Fitting a nanobody to a metallopeptidase family protein from Eubacteriales

A phenylalanine sits in a short helical stretch of our target, just past a proline and an isoleucine, offering a binder an aromatic ring to lean on. The target is a metallopeptidase family protein from Eubacteriales, or possibly one domain of it, and the binder is a 112-residue nanobody. Every structure and every effect on binding here comes from computation, not from experiment.

The target sequence: MMPDIDTFTAWTDEACERLPEIFFRDLNLGVVVSEDLKISPDAIDDDLFILGQYERSAMGKAIYIYYGSFMKMYSDYTDNEIKDMIYHVLKHEFTHHMEGLANFRDLEVEDEIQLARYKEMKKNDHK

The starting nanobody: EVQLVESGGGLVQAGGSLRLSCVASGITISNHVMAWYRQPPGNERDWVATIFLNLKLIADSVKGRFTVSRDNAKNTLYLQMNSLEPEDTATYYCWDLQADIWGQGTLVTVSS

The two are predicted to dock like this:
């Protein structure tokens, strides 16, 4: 039986409790469960869904967990399998938060590649 | 088989130093978020330090005394503990976020 959003939110809160409190430092908008079904902009047939997203904006930093996407992708899964996937998605998004915290320290290693890709994209955008 | 194995604990007098090691096998930890926790006797497990790439976070209670590092060639995480105090007495654990595994722990006892 698929969980309702309140149950899914409780499972998300439980998963967050498994992470160190320090990981939430500077995550001022917190972890937000959204009702939305979020389709990837890379989807060909509207069949590639975003389960979670780390977002930085003028308002701050948030991790979104998309309930609609989970229900679409994992409707046939058990409760424990869905809980495991929530935790997996959270760990992935918190890795992005940690990358953000490390941003200026790792620019020479990983960000050189990312920055080079960004600069190539901007050249193509001006064509 | 994926394992984290801590070592380097022992009995040390206040003001002394120890270096803890956490050797990973079955996984490569260079791109992982790794952490040190400690559990004082009769208490809950407390966060001590985190390392991810060049990012190092240290708990306020030990800042300036403890440092965290990693040797990627040896696939090993370290905790250097200086100016040890009796309140640092605990079992120290390493943890890998991505693998969600803990080591068995290594006991540090700091005598006054």
């Amino acid at each position: 039986m698929m969980p309702d959003i309140d149950t899914f939110t409780a499972w998300t809160d439980e998963a967050c409790e498994r992470l160190p409190e320090i990981f939430f430092r500077d995550l001022n908008l917190g972890v937000v469960v959204s009702e939305d079904l979020k389709i990837s902009p890379d989807a060909i047939d509207d069949d590639l869904f975003i389960l979670g997203q780390y977002e930085r904006s003028a308002m701050g930093k948030a991790i979104y967990i998309y309930y609609g996407s989970f229900m679409k992708m994992y409707s046939d899964y058990t409760d424990n399998e869905i809980k495991d996937m929530i935790y997996h998605v959270l760990k992935h998004e918190f890795t992005h938060h940690m990358e953000g915290l490390a941003n200026f320290r790792d620019l020479e290693v990983e960000d050189e590649i990312q920055l080079a890709r960004y600069k190539e994209m901007k050249k193509n955008d001006h064509k | 088989e994926v394992q984290l194995v801590e070592s380097g604990g022992g009995l040390v007098q206040a003001g002394g130093s120890l270096r803890l090691s956490c050797v990973a096998s079955g996984i490569t930890i260079s791109n992982h978020v790794m952490a040190w926790y400690r559990q004082p006797p009769g208490n809950e497990r407390d966060w001590v330090a985190t390392i991810f790439l060049n990012l190092k976070l240290i708990a306020d209670s030990v800042k300036g005394r403890f440092t965290v590092s990693r040797d990627n060639a040896k696939n090993t995480l370290y905790l250097q503990m200086n100016s040890l105090e009796p309140e640092d007495t605990a079992t120290y654990y390493c943890w890998d976020l991505q693998a969600d595994i803990w080591g068995q722990g290594t006991l540090v006892t700091v005598s006054s």

Positions are counted straight along each chain, with no antibody numbering scheme. The phenylalanine is the target's F23, and in the starting model the binder's V33, W95 and L97 gather around it. Nearby, framework residues Y37 and W47 cover the target's P20 and I22. The binder's CDR2 loop lies along a mostly helical stretch from T95 to D106, while CDR3 reaches the target's R18, Y87 and K91. Each mutant is made from the baseline, the best design so far, and compared with it.

We begin with L to Q at position 55, in CDR2, and the predicted interaction loses strength against the baseline. The binder's L55 rests on the target's L101 and A102, both nonpolar. With glutamine there, the model cannot place the nanobody reliably. A polar amide is probably a poor substitute on such a greasy patch, and the leucine stays.

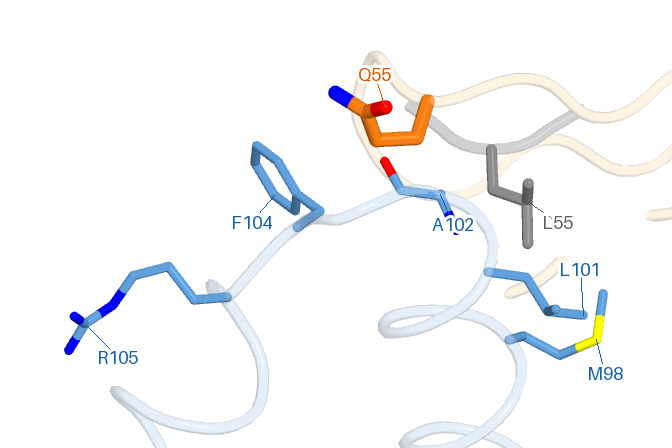
L to Q at position 55 near the target's L101, A102 and R105, with the old side chain in gray, the new one in orange and target residues in blue. Here and below, any dashes link polar atoms that lie close in one sampled model; a bond that most other predictions lack is treated as absent in the text.

The binder bearing N to F at position 54, also in CDR2, is predicted to stick to the target worse than the baseline. N54 lies against the target's D106 and hydrogen bonds to it, whereas the mutant has no dependable pose. A large nonpolar ring may be an awkward neighbor for a carboxylate, though there are no new contacts to check that against.

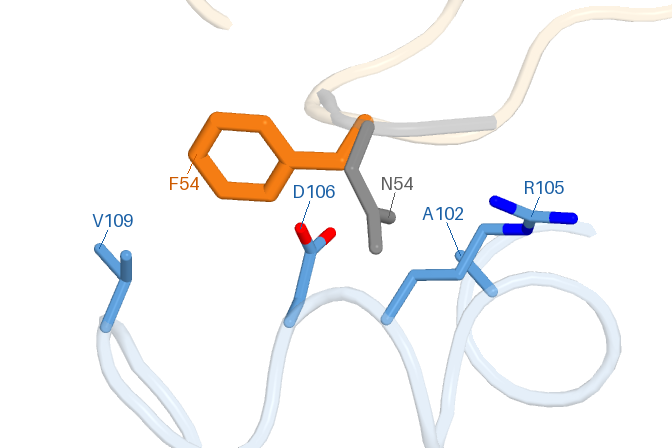
N to F at position 54, laid onto the baseline pose beside the target's A102, R105 and D106.

Next comes L to G at position 53, which neither helps nor hurts computed binding. This CDR2 leucine touches the target's D106, and glycine makes no lasting contact, while the binder's neighboring F52 picks up the target's F104. Leucine against aspartate may have been worth little, or the new contact may cover the loss. A tie leaves the baseline unchanged.

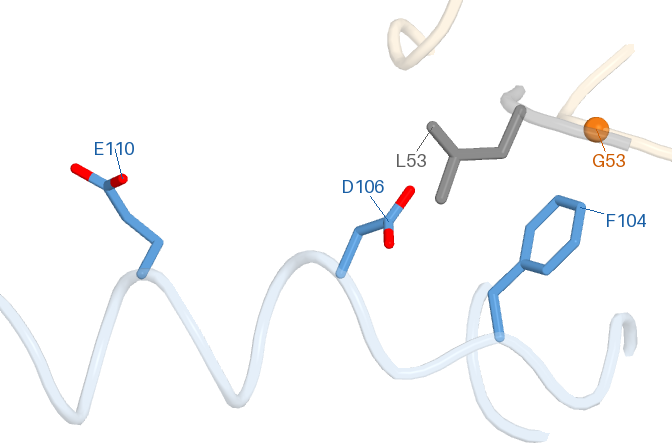
L to G at position 53, with the target's F104, D106 and E110.

Versus the baseline, a mutant combining L to P at position 53 with L to F at position 55 is expected to bind worse. The original leucines meet the target's D106 and its L101 and A102 respectively, but the double mutant settles into no trustworthy pose. Proline restricts the backbone and phenylalanine demands more room. Either could upset CDR2, and this mutant cannot separate them.

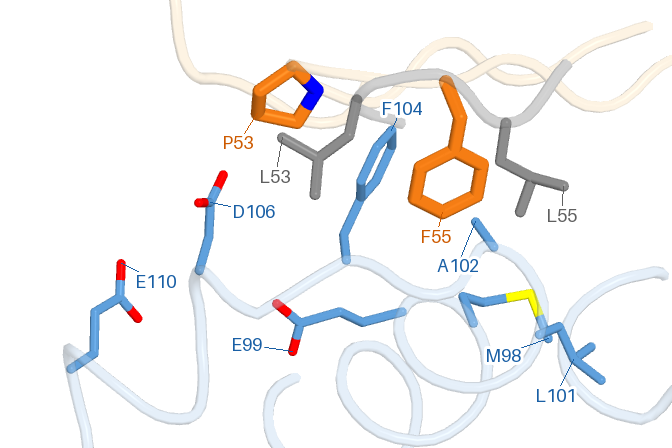
L to P at position 53 and L to F at position 55, near the target's L101, A102, F104 and D106.

For N to E at position 54, no real effect on affinity is expected. The hydrogen bond to the target's D106 disappears, and the glutamate finds no regular partner, unsurprisingly for one acid near another. Other contacts shuffle: the binder's W47 gains P20 and its D100 gains a salt bridge to K91, while its W95, L97 and D100 let go of P20, F23 and Y87 respectively. The bond to D106 thus looks dispensable here, which suggests that phenylalanine's trouble was its bulk or greasiness. The baseline keeps N54.

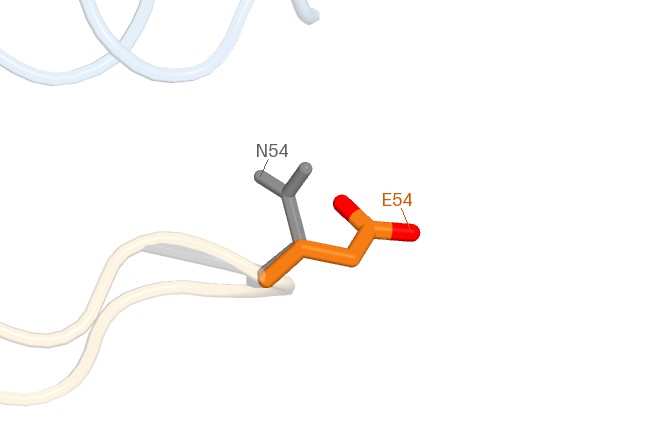
N to E at position 54, with the old binder laid onto the new pose and no target residue close enough to draw.

Next to the baseline, the mutant with F to H at position 52 is predicted to bind worse. In CDR2, F52 spreads over the target's T95, M98 and E99, and histidine leaves the model unsure where the binder belongs. Histidine keeps a flat ring but is smaller and more polar, so it may cover the methionine and its surroundings less well.

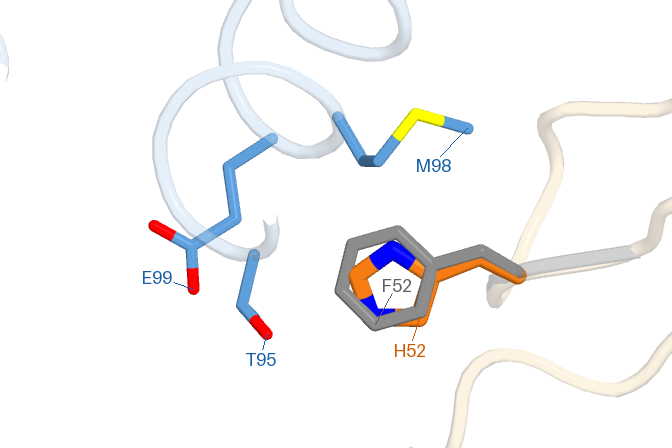
F to H at position 52, laid onto the baseline pose by the target's T95, M98 and E99.

With L to F at position 97, in CDR3, the modelled interaction gains strength over the baseline. Leucine touches the target's F23 and K91. Phenylalanine keeps both and extends to L19 and F94, and the binder's W47 also comes to rest on P20. The likely explanation is a hydrophobic hollow that leucine only partly fills, where a broader ring can meet the target's own aromatics. This mutant becomes the baseline.

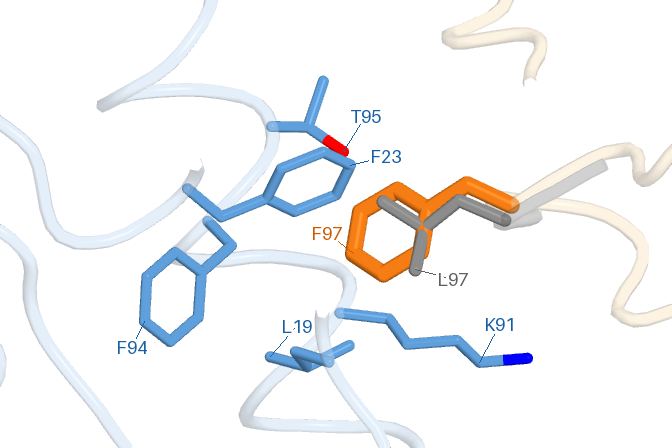
L to F at position 97 among the target's L19, F23, K91 and F94.

A binder carrying T to I at position 50, in CDR2, sticks better than that new baseline in the prediction. Threonine already touches the target's F23, and isoleucine adds P20. Both side chains branch near the backbone, but isoleucine is longer and has no hydroxyl, which plausibly suits these nonpolar rings. In the framework, the binder's W47 gains a hydrogen bond to the target's E21, although its D46 also ends up near that like-charged residue. I50 is carried forward alongside F97.

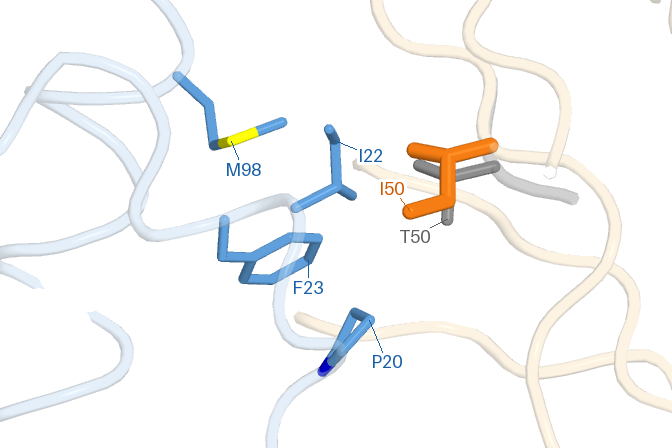
T to I at position 50, with the target's P20, I22, F23 and M98.

Swapping Q to W at position 98, in CDR3, hurts computed binding. In the baseline, Q98 makes a backbone hydrogen bond with the target's K91 and another hydrogen bond with T95. Tryptophan only grazes those residues, and the bond between the binder's N54 and the target's D106 goes too. This spot seems to reward well-placed polar groups, and a big ring adds little if it has nowhere to settle. Q98 stays.

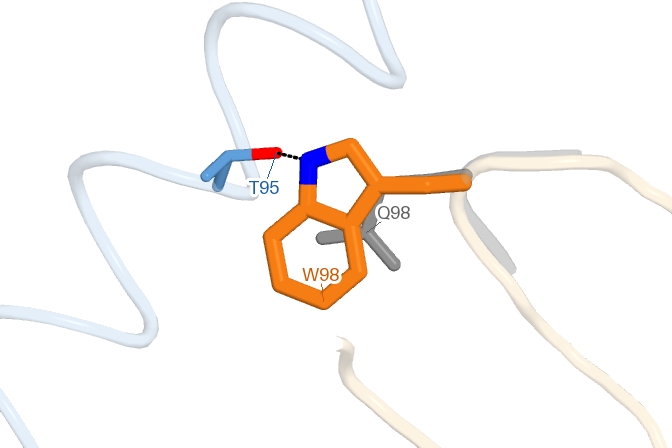
Q to W at position 98 beside the target's T95.

Against the baseline, L to M at position 55 together with K to Y at position 56 is predicted to bind far worse. By now the binder's L55 touches the target's R105 as well as L101 and A102, while K56 has no consistent contact. The mutant cannot be positioned with any confidence. Losing the leucine's fit is a reasonable suspicion, but the tyrosine and the lost positive charge could matter too.

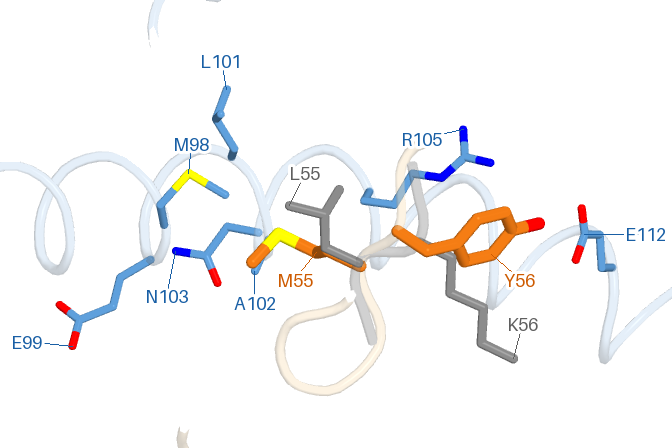
L to M at position 55 and K to Y at position 56, laid onto the baseline pose near the target's L101, A102 and R105.

The expected effect on affinity of L to I at position 55 is strongly detrimental. Isoleucine touches the same target residues as leucine: L101, A102 and R105. Farther off, the binder's W47 loses P20 and its Q98 loses the hydrogen bond to T95. Moving the branch closer to the backbone may shift how the whole nanobody sits, but the local contacts do not explain so large a drop.

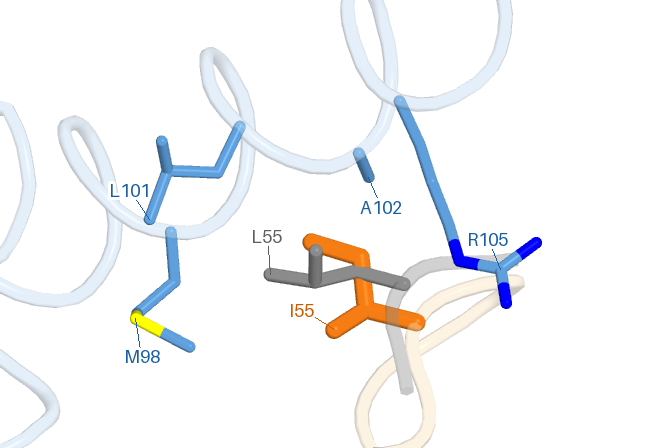
L to I at position 55, with the target's M98, L101, A102 and R105.

Beside the baseline, the mutant with F to I at position 97 is modelled as a far worse binder. Isoleucine holds the target's F23 and K91 but falls short of L19 and F94, just as leucine did. The hydrogen bonds from the binder's W47 to E21 and from its N54 to D106 also vanish. A new salt bridge from its D100 to K91 and relief of the D46 and E21 pairing do not make up for this. All three residues tried at 97 fit the idea that the hollow needs a ring's reach.

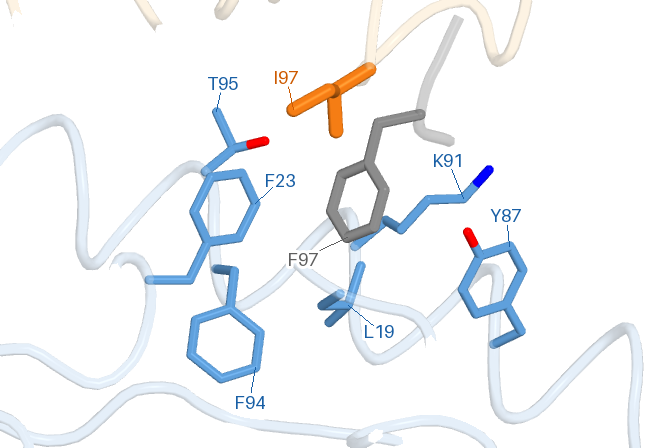
F to I at position 97 among the target's L19, F23, K91 and F94.

With L to F at position 55, this time on its own, the predicted interaction loses a great deal of strength. The ring keeps the target's L101 and A102 but trades R105 for M98, and the binder's N54 no longer bonds to D106. Since isoleucine and phenylalanine are both hydrophobic, greasiness is evidently not enough here. Leucine's particular shape seems to matter, and it remains in the baseline.

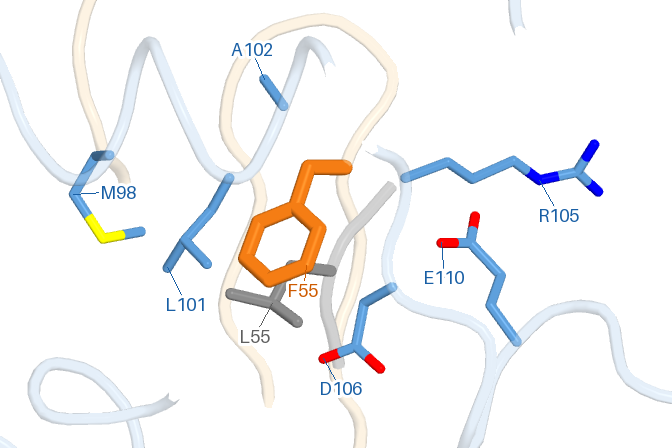
L to F at position 55, with the target's M98, L101, A102, R105 and D106.

The binder with A to G at position 99, in CDR3, is expected to stick about as well as the baseline. Alanine and glycine each just brush the target's K91, so the methyl group probably does little. The binder's Q98 loses its hydrogen bond to T95 at no clear cost, a hint that this bond alone does not explain why glutamine outdid tryptophan. The swap is not carried forward.

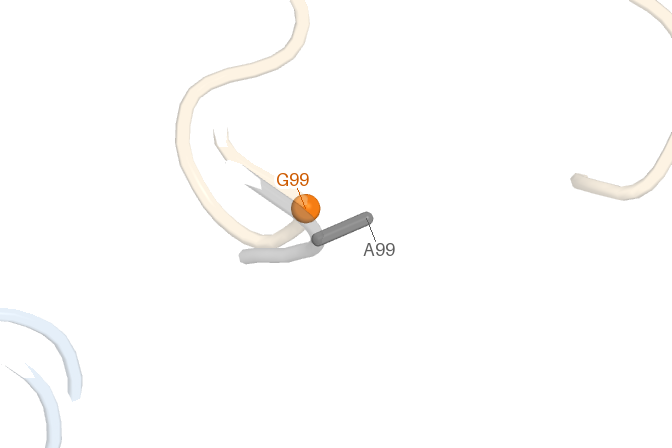
A to G at position 99, with no target residue near enough to draw.

Pairing V to I at position 33, in CDR1, with D to T at position 100, in CDR3, helps predicted binding. Isoleucine touches the target's F23 and M98 as valine did, perhaps more snugly with its extra carbon. Threonine gives up aspartate's salt bridge to the target's R18, keeps the contact with Y87 and adds a hydrogen bond to K91. Neither swap is tested alone, so the credit belongs to the pair, though the salt bridge is apparently not essential. Both enter the baseline.

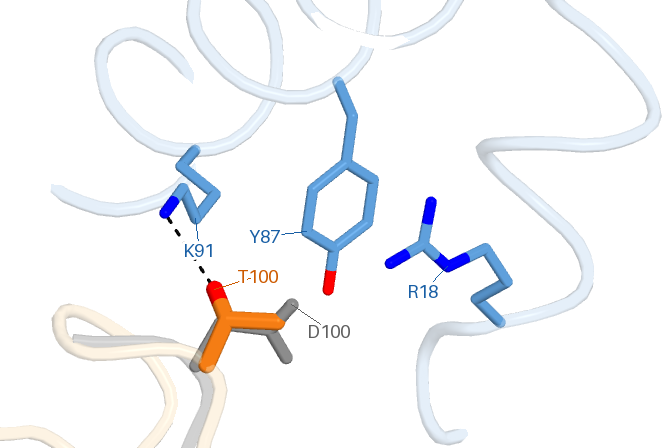
D to T at position 100, with the target's R18, Y87 and K91.

Versus this baseline, I to R at position 50 is computed to bind far worse. The binder's I50 sits against the target's P20 and F23, and with arginine no convincing pose emerges. A long, charged side chain is likely hard to bury between those rings. Compact threonine is tolerated there, and fully nonpolar isoleucine does better still.

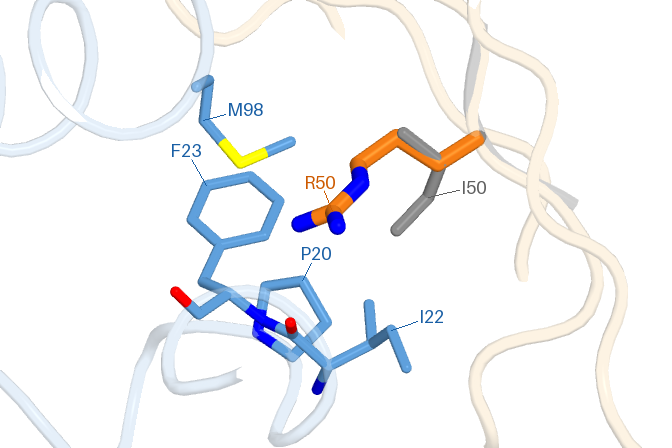
I to R at position 50, laid onto the baseline pose by the target's P20, I22, F23 and M98.

For T to M at position 100, the predicted effect on affinity is detrimental. Methionine lies against the target's Y87 and K91 but loses threonine's hydrogen bond to the lysine, and the binder's W95 slips off F23. Aspartate and threonine each found a polar partner from this position, so a short polar side chain may suit it better than a long greasy one. T100 stays.

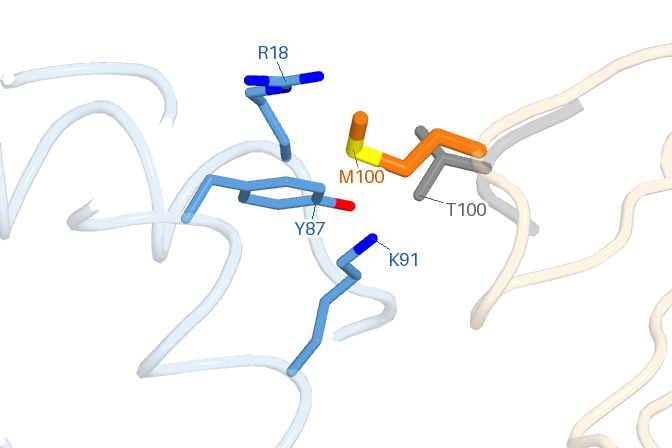
T to M at position 100, with the target's R18, Y87 and K91.

The best design overall carries four swaps: V to I at position 33, T to I at position 50, L to F at position 97 and D to T at position 100. It is predicted to bind far better than the starting nanobody, although confidence in its modelled interface is only moderate.

Its sequence: EVQLVESGGGLVQAGGSLRLSCVASGITISNHIMAWYRQPPGNERDWVAIIFLNLKLIADSVKGRFTVSRDNAKNTLYLQMNSLEPEDTATYYCWDFQATIWGQGTLVTVSS

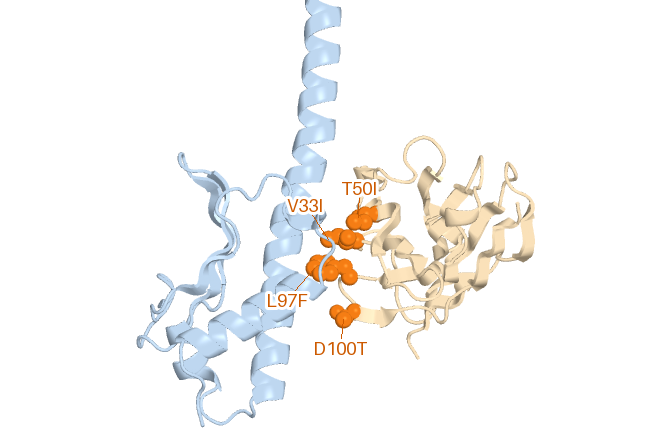
The final complex, with the target in pale blue, the binder in pale orange and the side chains that differ from the start as orange spheres.

What the predictions favor for this target is a close, nonpolar fit around its F23, supplied by the binder's I33, I50, W95 and F97. Position 97 does best with an aromatic ring that also reaches the target's L19 and F94, and position 50 with a compact hydrophobic side chain against P20. The binder's W47 and L57 round out this patch at the target's I22. Along the target's M98 to R105, the models prefer phenylalanine at binder position 52 and, quite specifically, leucine at 55.

Near the target's Y87, K91 and T95, they favor hydrogen bonding residues, glutamine at binder position 98 and threonine at 100, the latter gained only in company with I33. Positions 53 and 99 tolerate glycine, and the hydrogen bond from 54 to the target's D106 appears negotiable. The things to avoid, by these predictions, are arginine at 50, histidine at 52, a smaller aliphatic residue at 97, bulky hydrophobic side chains at 54, 98 or 100, and even conservative-looking replacements for the leucine at 55.